Client: One phenylalanine on a helix of this bacterial nucleotidyltransferase is surrounded by side chains of my 83-residue minibinder.

Target: MQTLPISFTEADIQEFCERYFVEQLALFGSVLRDDFGVASDVDILVHFPPEKTPSFFTMSEMQDHLTKIFGRTVDLRTPEELSPYFREKVLATALVIYDKN

Starting binder: NEERLAKLYVLAAILRRAKRALKKIKTAEDFLKFVEKEIKERIYPEEAAKKVYEVLKKGSFKFPEIKSDLEEVYEKIKKELLQ

The two are predicted to dock like this:
Amino acid sequence: MQTLPISFTEADIQEFCERYFVEQLALFGSVLRDDFGVASDVDILVHFPPEKTPSFFTMSEMQDHLTKIFGRTVDLRTPEELSPYFREKVLATALVIYDKN
Amino acid sequence: NEERLAKLYVLAAILRRAKRALKKIKTAEDFLKFVEKEIKERIYPEEAAKKVYEVLKKGSFKFPEIKSDLEEVYEKIKKELLQ
């Protein structure tokens, strides 16, 4: 349950989050479950400070950058784009890998 | 204001996904079918997704712009969503 099927360094994640003003970065979805396969995307939830919300272009760059870090296609999502019911479930079960404090 | 932000984030999410699927999107009809599928499968807030779809369906962009400049499409649709 605690072993992840992907590899990354804390240094790469910290550098990424500082570069893009990320407040919190978390894994969710199949990467945390037994049904994660070789073709599965890595679902990532990203949280920003209100005044630092990035543009579409920046979010696309971030998704590509994380894909390089994890070596897997990343599906980068924000809490605001999730239905409230699903958002609550994701927030309750996500594995936080970076938190600015 | 939470509803305004939800629409912007949903639009951005759909377009990021479309960027990865551009090879499969050959026509404006293909694009709208792609958007419908995304909304059905991706568990977005219902009202925000409905508004984003309506604006994309009637949008002030041309299909070639989707293939060549998704940032421009995003900015045009963002302005329509925020009116």

How do they meet?

Consultant: That is the target's Phe56, held between binder helices 1 and 5. Binder arginines pair with the target's Asp41, Asp75 and Glu81, and the loop after helix 2 runs along target residues 81 to 83. The structures are computed rather than measured, so every effect on binding is a prediction.

Client: Rate tyrosine 9 to phenylalanine as positive, negative or null for affinity.

Consultant: Negative, most likely. The ring on helix 1 still rests against the target's Thr53, Thr78, Glu80 and Glu81, but without the hydroxyl its hydrogen bond to Thr53 goes. Binder Lys19 also loses its bond to target Ser60.

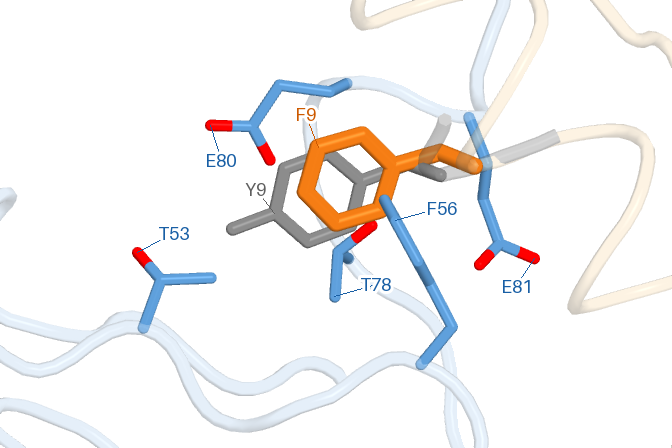
Tyrosine 9 to phenylalanine, old side chain gray and new orange, with target residues including Thr53 and Glu80 in blue. Here and below, any dashes link polar atoms that lie close in one sampled model; the text counts only contacts that most of the models share.

Client: What do valine 10 to methionine and leucine 70 to phenylalanine together do to affinity?

Consultant: They sharply reduce predicted affinity, leaving no reliable placement. Binder Val10 only grazes target Glu81, while Leu70 on helix 5 meets target Phe56. Larger side chains may crowd the fit, but neither mutation can be blamed alone.

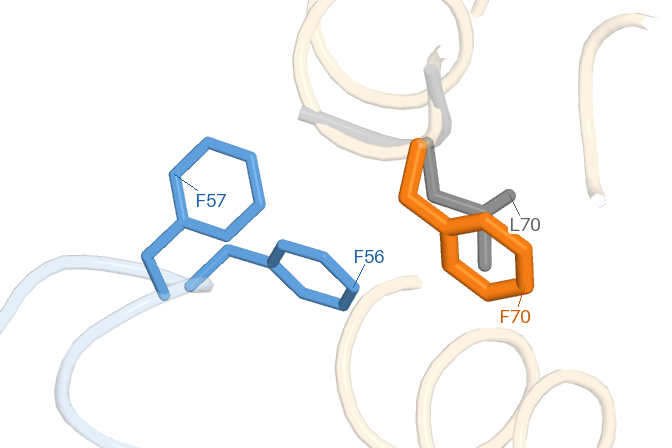
Leucine 70 to phenylalanine, beside target Phe56 and Phe57.

Client: Is alanine 6 to histidine with arginine 42 to asparagine favourable?

Consultant: No, highly unfavourable in the prediction, with no dependable docking. Binder Ala6 merely brushes target Glu80, whereas Arg42 on helix 2 forms a salt bridge with target Asp75. Asparagine lacks that charge, though the bulkier histidine could equally be responsible.

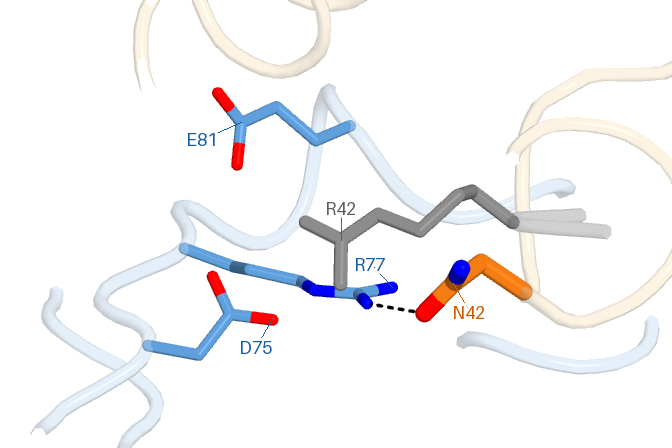
Arginine 42 to asparagine, near target Asp75 and Arg77.

Client: How do you rate arginine 42 to glycine with isoleucine 43 to glycine?

Consultant: Null, most likely, so the baseline stays. The bridge to target Asp75 and Ile43's contact with target Phe86 vanish. Backbone hydrogen bonds to the target's Arg77 and Ser83 need no side chains and survive, which may explain the tolerance.

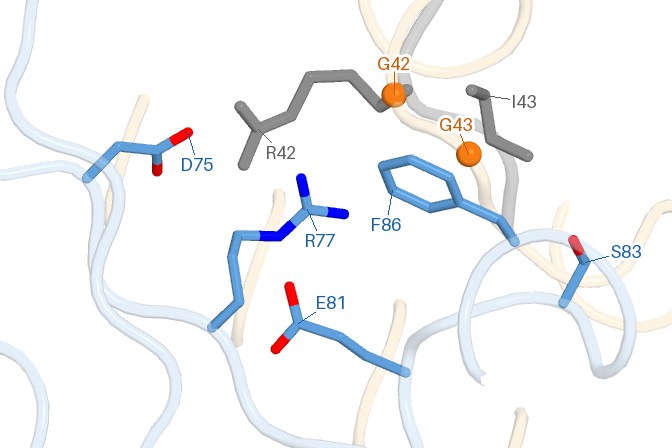
Arginine 42 and isoleucine 43 to glycine, with target Asp75, Arg77, Ser83 and Phe86.

Client: What does arginine 16 to valine do?

Consultant: It greatly reduces expected affinity, and no trustworthy complex emerges. From helix 1, Arg16 lies across the target's Phe56, Met59 and Ser60, bonds to its Leu76 backbone and pairs with its Glu81. Short, branched valine probably cannot span that surface, and it suits helices less well.

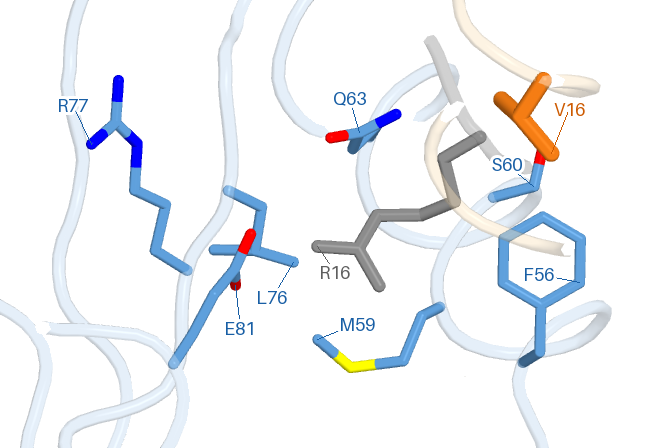
Arginine 16 to valine, facing target Phe56, Met59, Leu76 and Glu81.

Client: Is proline 45 to histidine a favourable change?

Consultant: Yes, strongly favourable as modelled, and this variant becomes the baseline. In the binder's loop, proline leans on target Glu81, Leu82 and Ser83. Histidine touches target Glu81 and Pro84 and adds a backbone-to-backbone hydrogen bond with Glu81. The gain plausibly comes from the backbone NH that proline lacks, although other contacts shift too, including a new bridge from binder Arg20 to target Asp41.

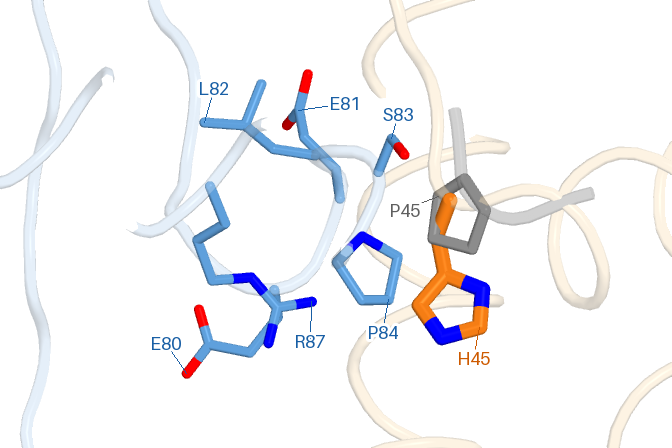
Proline 45 to histidine, along target Glu81 through Pro84.

Client: Rate tyrosine 9 to glutamine.

Consultant: Negative, by prediction. Glutamine hydrogen bonds to target Thr78 and touches Glu81, but gives up the ring's contacts with target Thr53, Pro54 and Glu80. Since phenylalanine also falls short, both ring and hydroxyl seem useful.

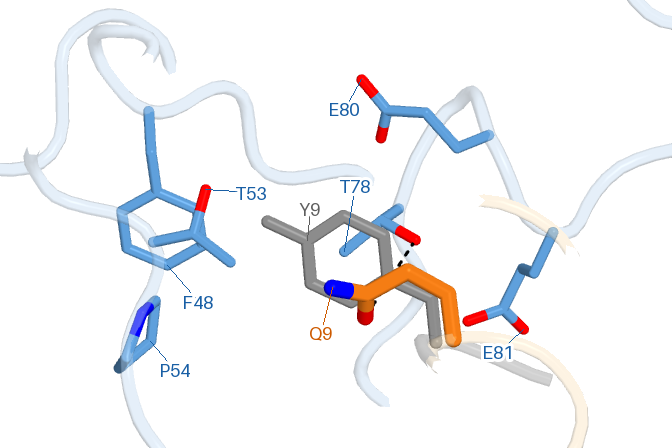
Tyrosine 9 to glutamine, among target Thr53, Pro54, Thr78 and Glu80.

Client: What does isoleucine 43 to glycine do by itself?

Consultant: It raises predicted affinity and joins the baseline. The loop sheds contacts with target Leu82 and Phe86 but keeps its backbone bond to Ser83, and binder Tyr44 now settles against target Glu81. Glycine's flexibility may let the loop sit more comfortably.

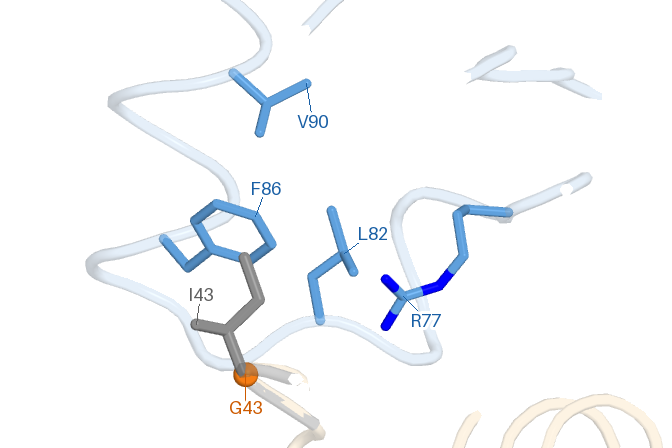
Isoleucine 43 to glycine, near target Leu82 and Phe86.

Client: Is leucine 5 to asparagine favourable?

Consultant: No, it is predicted to be unfavourable. Leucine, early in helix 1, rests on the target's Thr53 and Glu80. The more polar asparagine makes no lasting contact.

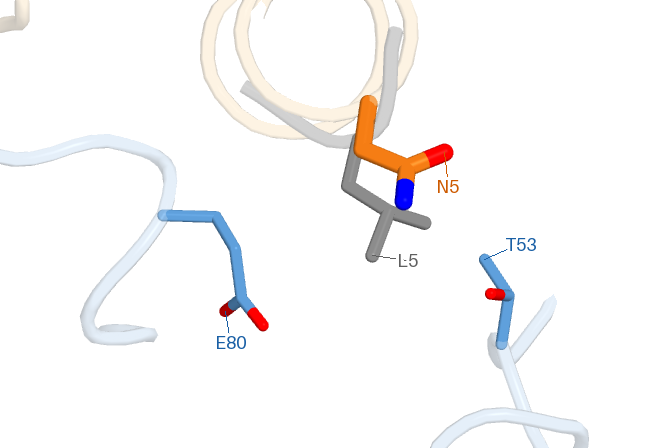
Leucine 5 to asparagine, with target Thr53 and Glu80.

Client: And how does leucine 5 to tyrosine rate?

Consultant: Negative, most likely. Despite its size, tyrosine only skims those same target residues, suggesting that a rigid ring fits this spot poorly.

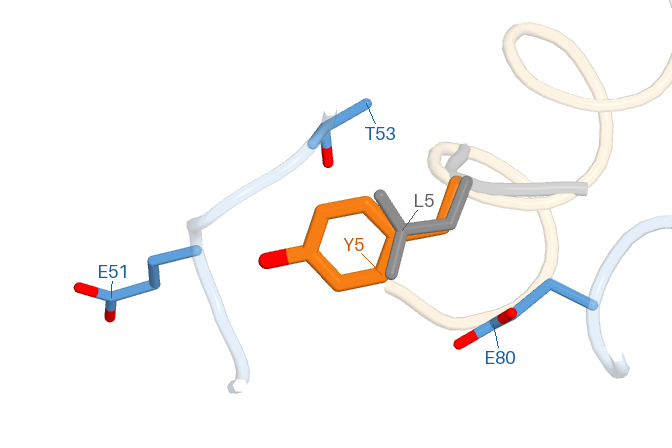
Leucine 5 to tyrosine, with target Glu51, Thr53 and Glu80.

Client: What does tyrosine 44 to asparagine do to affinity?

Consultant: It reduces computed affinity severely, and the binder docks differently. Tyrosine lies against target Glu81, whereas asparagine ends up faintly touching target Asp41 and Thr73. The ring may help hold the loop in its binding shape.

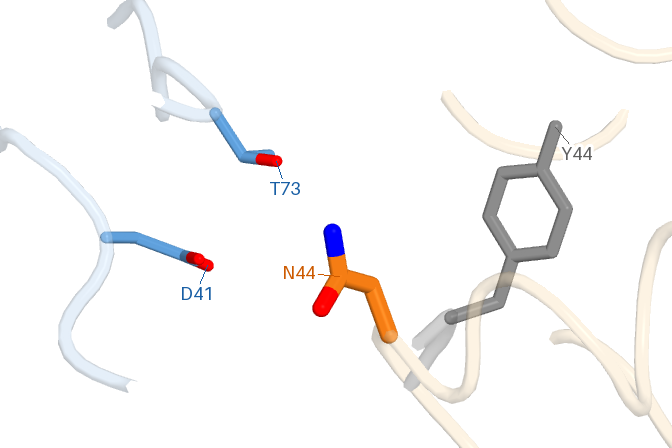
Tyrosine 44 to asparagine, with the old binder overlaid on the new pose near target Asp41 and Thr73.

Client: Is arginine 42 to glycine favourable on the present baseline?

Consultant: No, unfavourable as modelled. The backbone bond to target Arg77 persists, but the bridge to Asp75 goes, as does binder Arg17's bridge to target Asp41. In the earlier double glycine variant, a gain at 43 may have masked this cost.

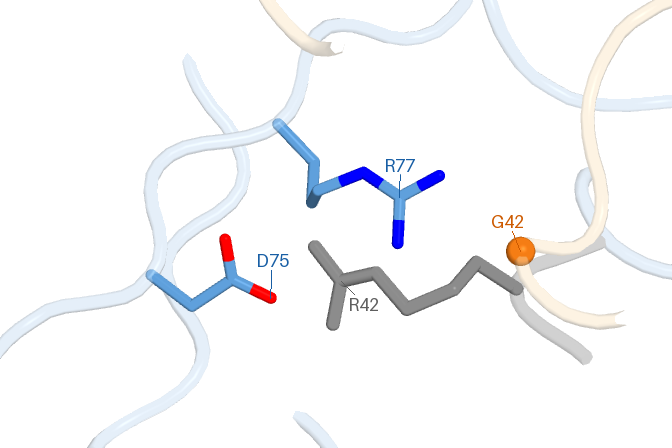
Arginine 42 to glycine, beside target Asp75 and Arg77.

Client: Positive, negative or null for phenylalanine 61 to tyrosine?

Consultant: Null, most likely, and it is not kept. Neither ring at this binder loop position steadily touches the target.

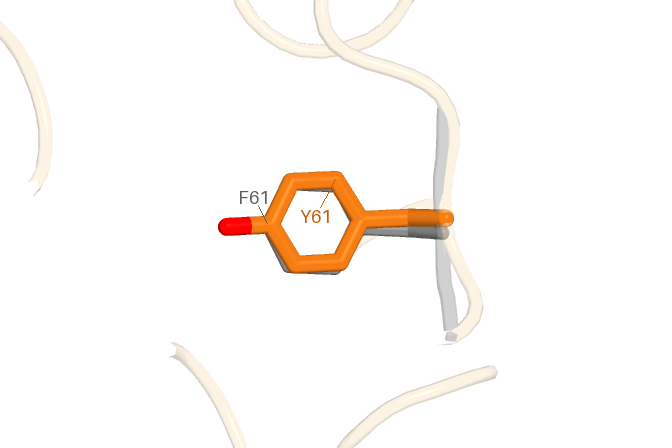
Phenylalanine 61 to tyrosine, with no target residue close enough to draw.

Client: What does histidine 45 to aspartate do?

Consultant: It leaves expected affinity about the same, so histidine stays. Aspartate makes the same backbone bond with target Glu81. That such different side chains perform alike supports the idea that the backbone matters most here.

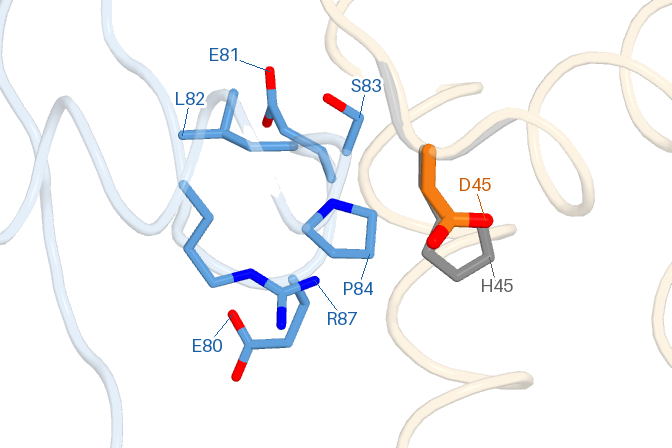
Histidine 45 to aspartate, near target Glu81 and Pro84.

Client: Is alanine 12 to phenylalanine with leucine 15 to tryptophan favourable?

Consultant: No, the prediction is unfavourable. On helix 1, Phe12 reaches target Ser55, Phe56 and Met59, well beyond alanine's light touch, and Trp15 meets Phe56 as leucine does. However, binder Arg17, Lys19 and Glu71 lose their respective contacts with target Asp41, Ser60 and Phe56. The combined bulk may displace its neighbours.

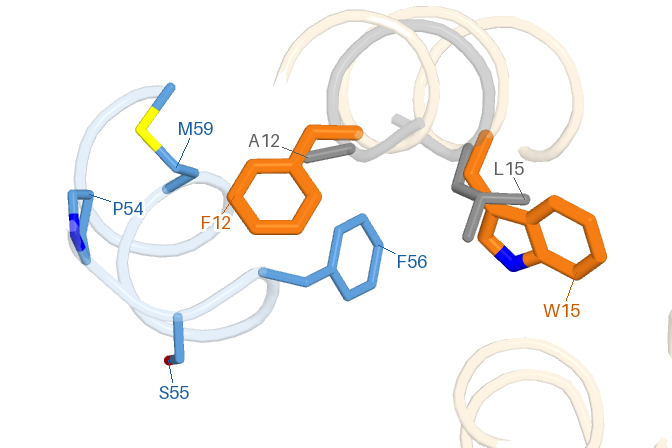
Alanine 12 to phenylalanine and leucine 15 to tryptophan, around target Phe56 and Met59.

Client: Rate leucine 5 to lysine together with arginine 16 to methionine.

Consultant: Positive, by prediction, and both enter the baseline. Lys5 keeps contact with target Glu80 and hydrogen bonds to the target's Pro50 backbone. Met16 drops arginine's bonds to target Gln63 and Leu76 but still covers Phe56, Met59 and Ser60. Given valine's result, length may matter more than charge there, though no variant separates these two mutations.

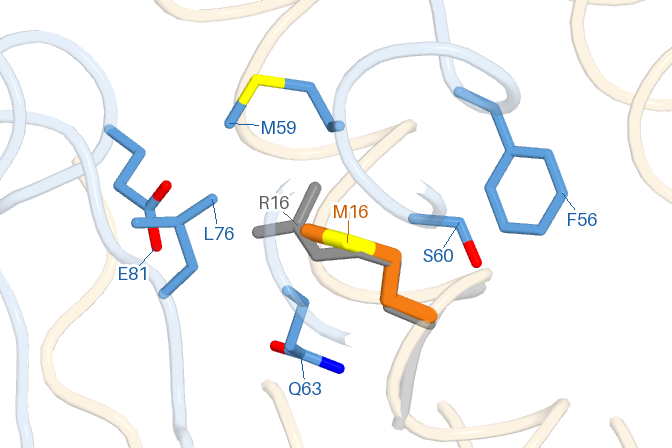
Arginine 16 to methionine, against target Phe56, Met59 and Ser60.

Client: What does alanine 12 to serine do?

Consultant: It leaves modelled affinity essentially alone, so alanine remains. Serine still touches target Phe56 and adds a bond to its backbone, perhaps only repaying the cost of taking a hydroxyl out of water.

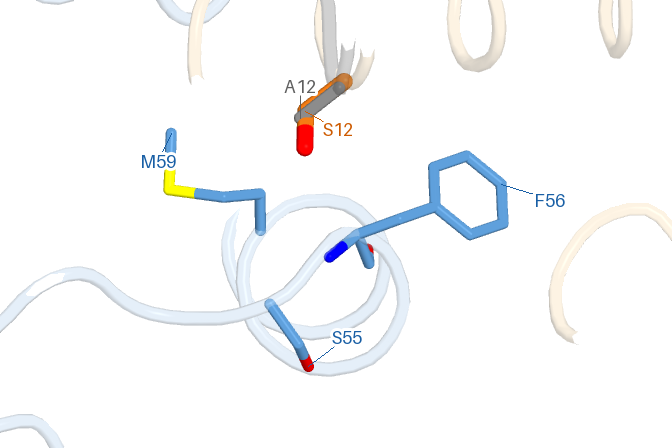
Alanine 12 to serine, beside target Ser55, Phe56 and Met59.

Client: Is glutamate 71 to glutamine favourable?

Consultant: Neutral in the prediction, and the baseline holds. Both residues, on helix 5, touch target Phe57 and bond to its backbone, so the charge appears dispensable.

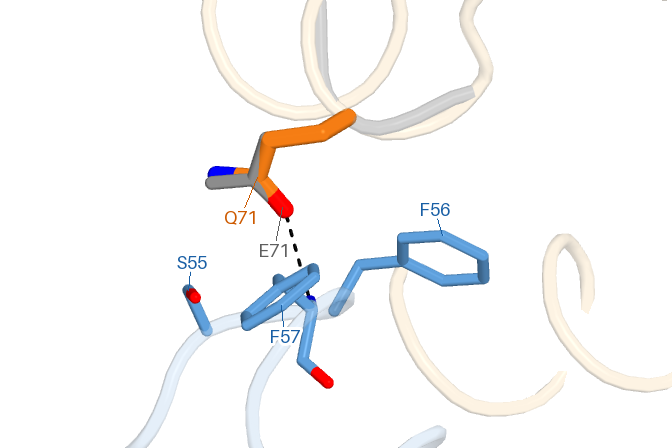
Glutamate 71 to glutamine, near target Phe56 and Phe57.

Client: Which design comes out best overall?

Consultant: The one carrying leucine 5 to lysine, arginine 16 to methionine, isoleucine 43 to glycine and proline 45 to histidine. It is predicted to bind far better than the start, with a confidently modelled interface.

Final binder: NEERKAKLYVLAAILMRAKRALKKIKTAEDFLKFVEKEIKERGYHEEAAKKVYEVLKKGSFKFPEIKSDLEEVYEKIKKELLQ

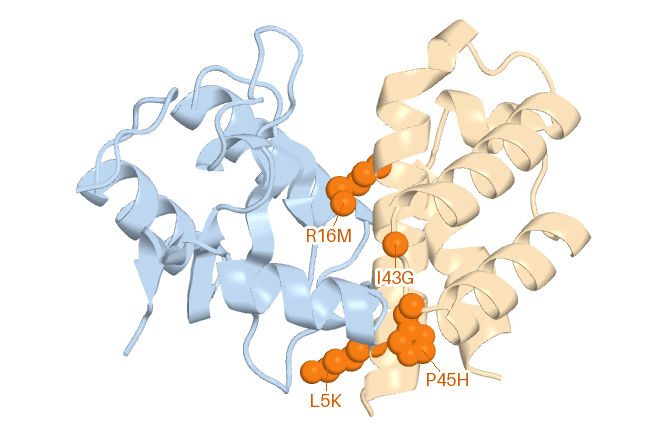
The final complex, target pale blue and binder pale orange, with side chains that differ from the start as orange spheres.

Client: So what does this target want from a binder?

Consultant: The predictions favour a snug, largely nonpolar cradle for target Phe56: a small binder residue at 12, a long flexible one at 16, and Leu15, Leu70 and Tyr74 alongside. Near target Thr53 and Glu80, they prefer tyrosine at 9 and a chain with aliphatic reach at 5, such as leucine or, paired with Met16, lysine. Binder arginines 17, 20 and 42 answer the target's Asp41 and Asp75.

In the binder's loop, they favour glycine at 43, tyrosine at 44 and a free backbone NH at 45, pairing main chains with target Ser83 and Glu81. They argue against proline at 45, valine at 16, asparagine at 5 or 44, stripping Arg42, and piling large aromatic rings around target Phe56.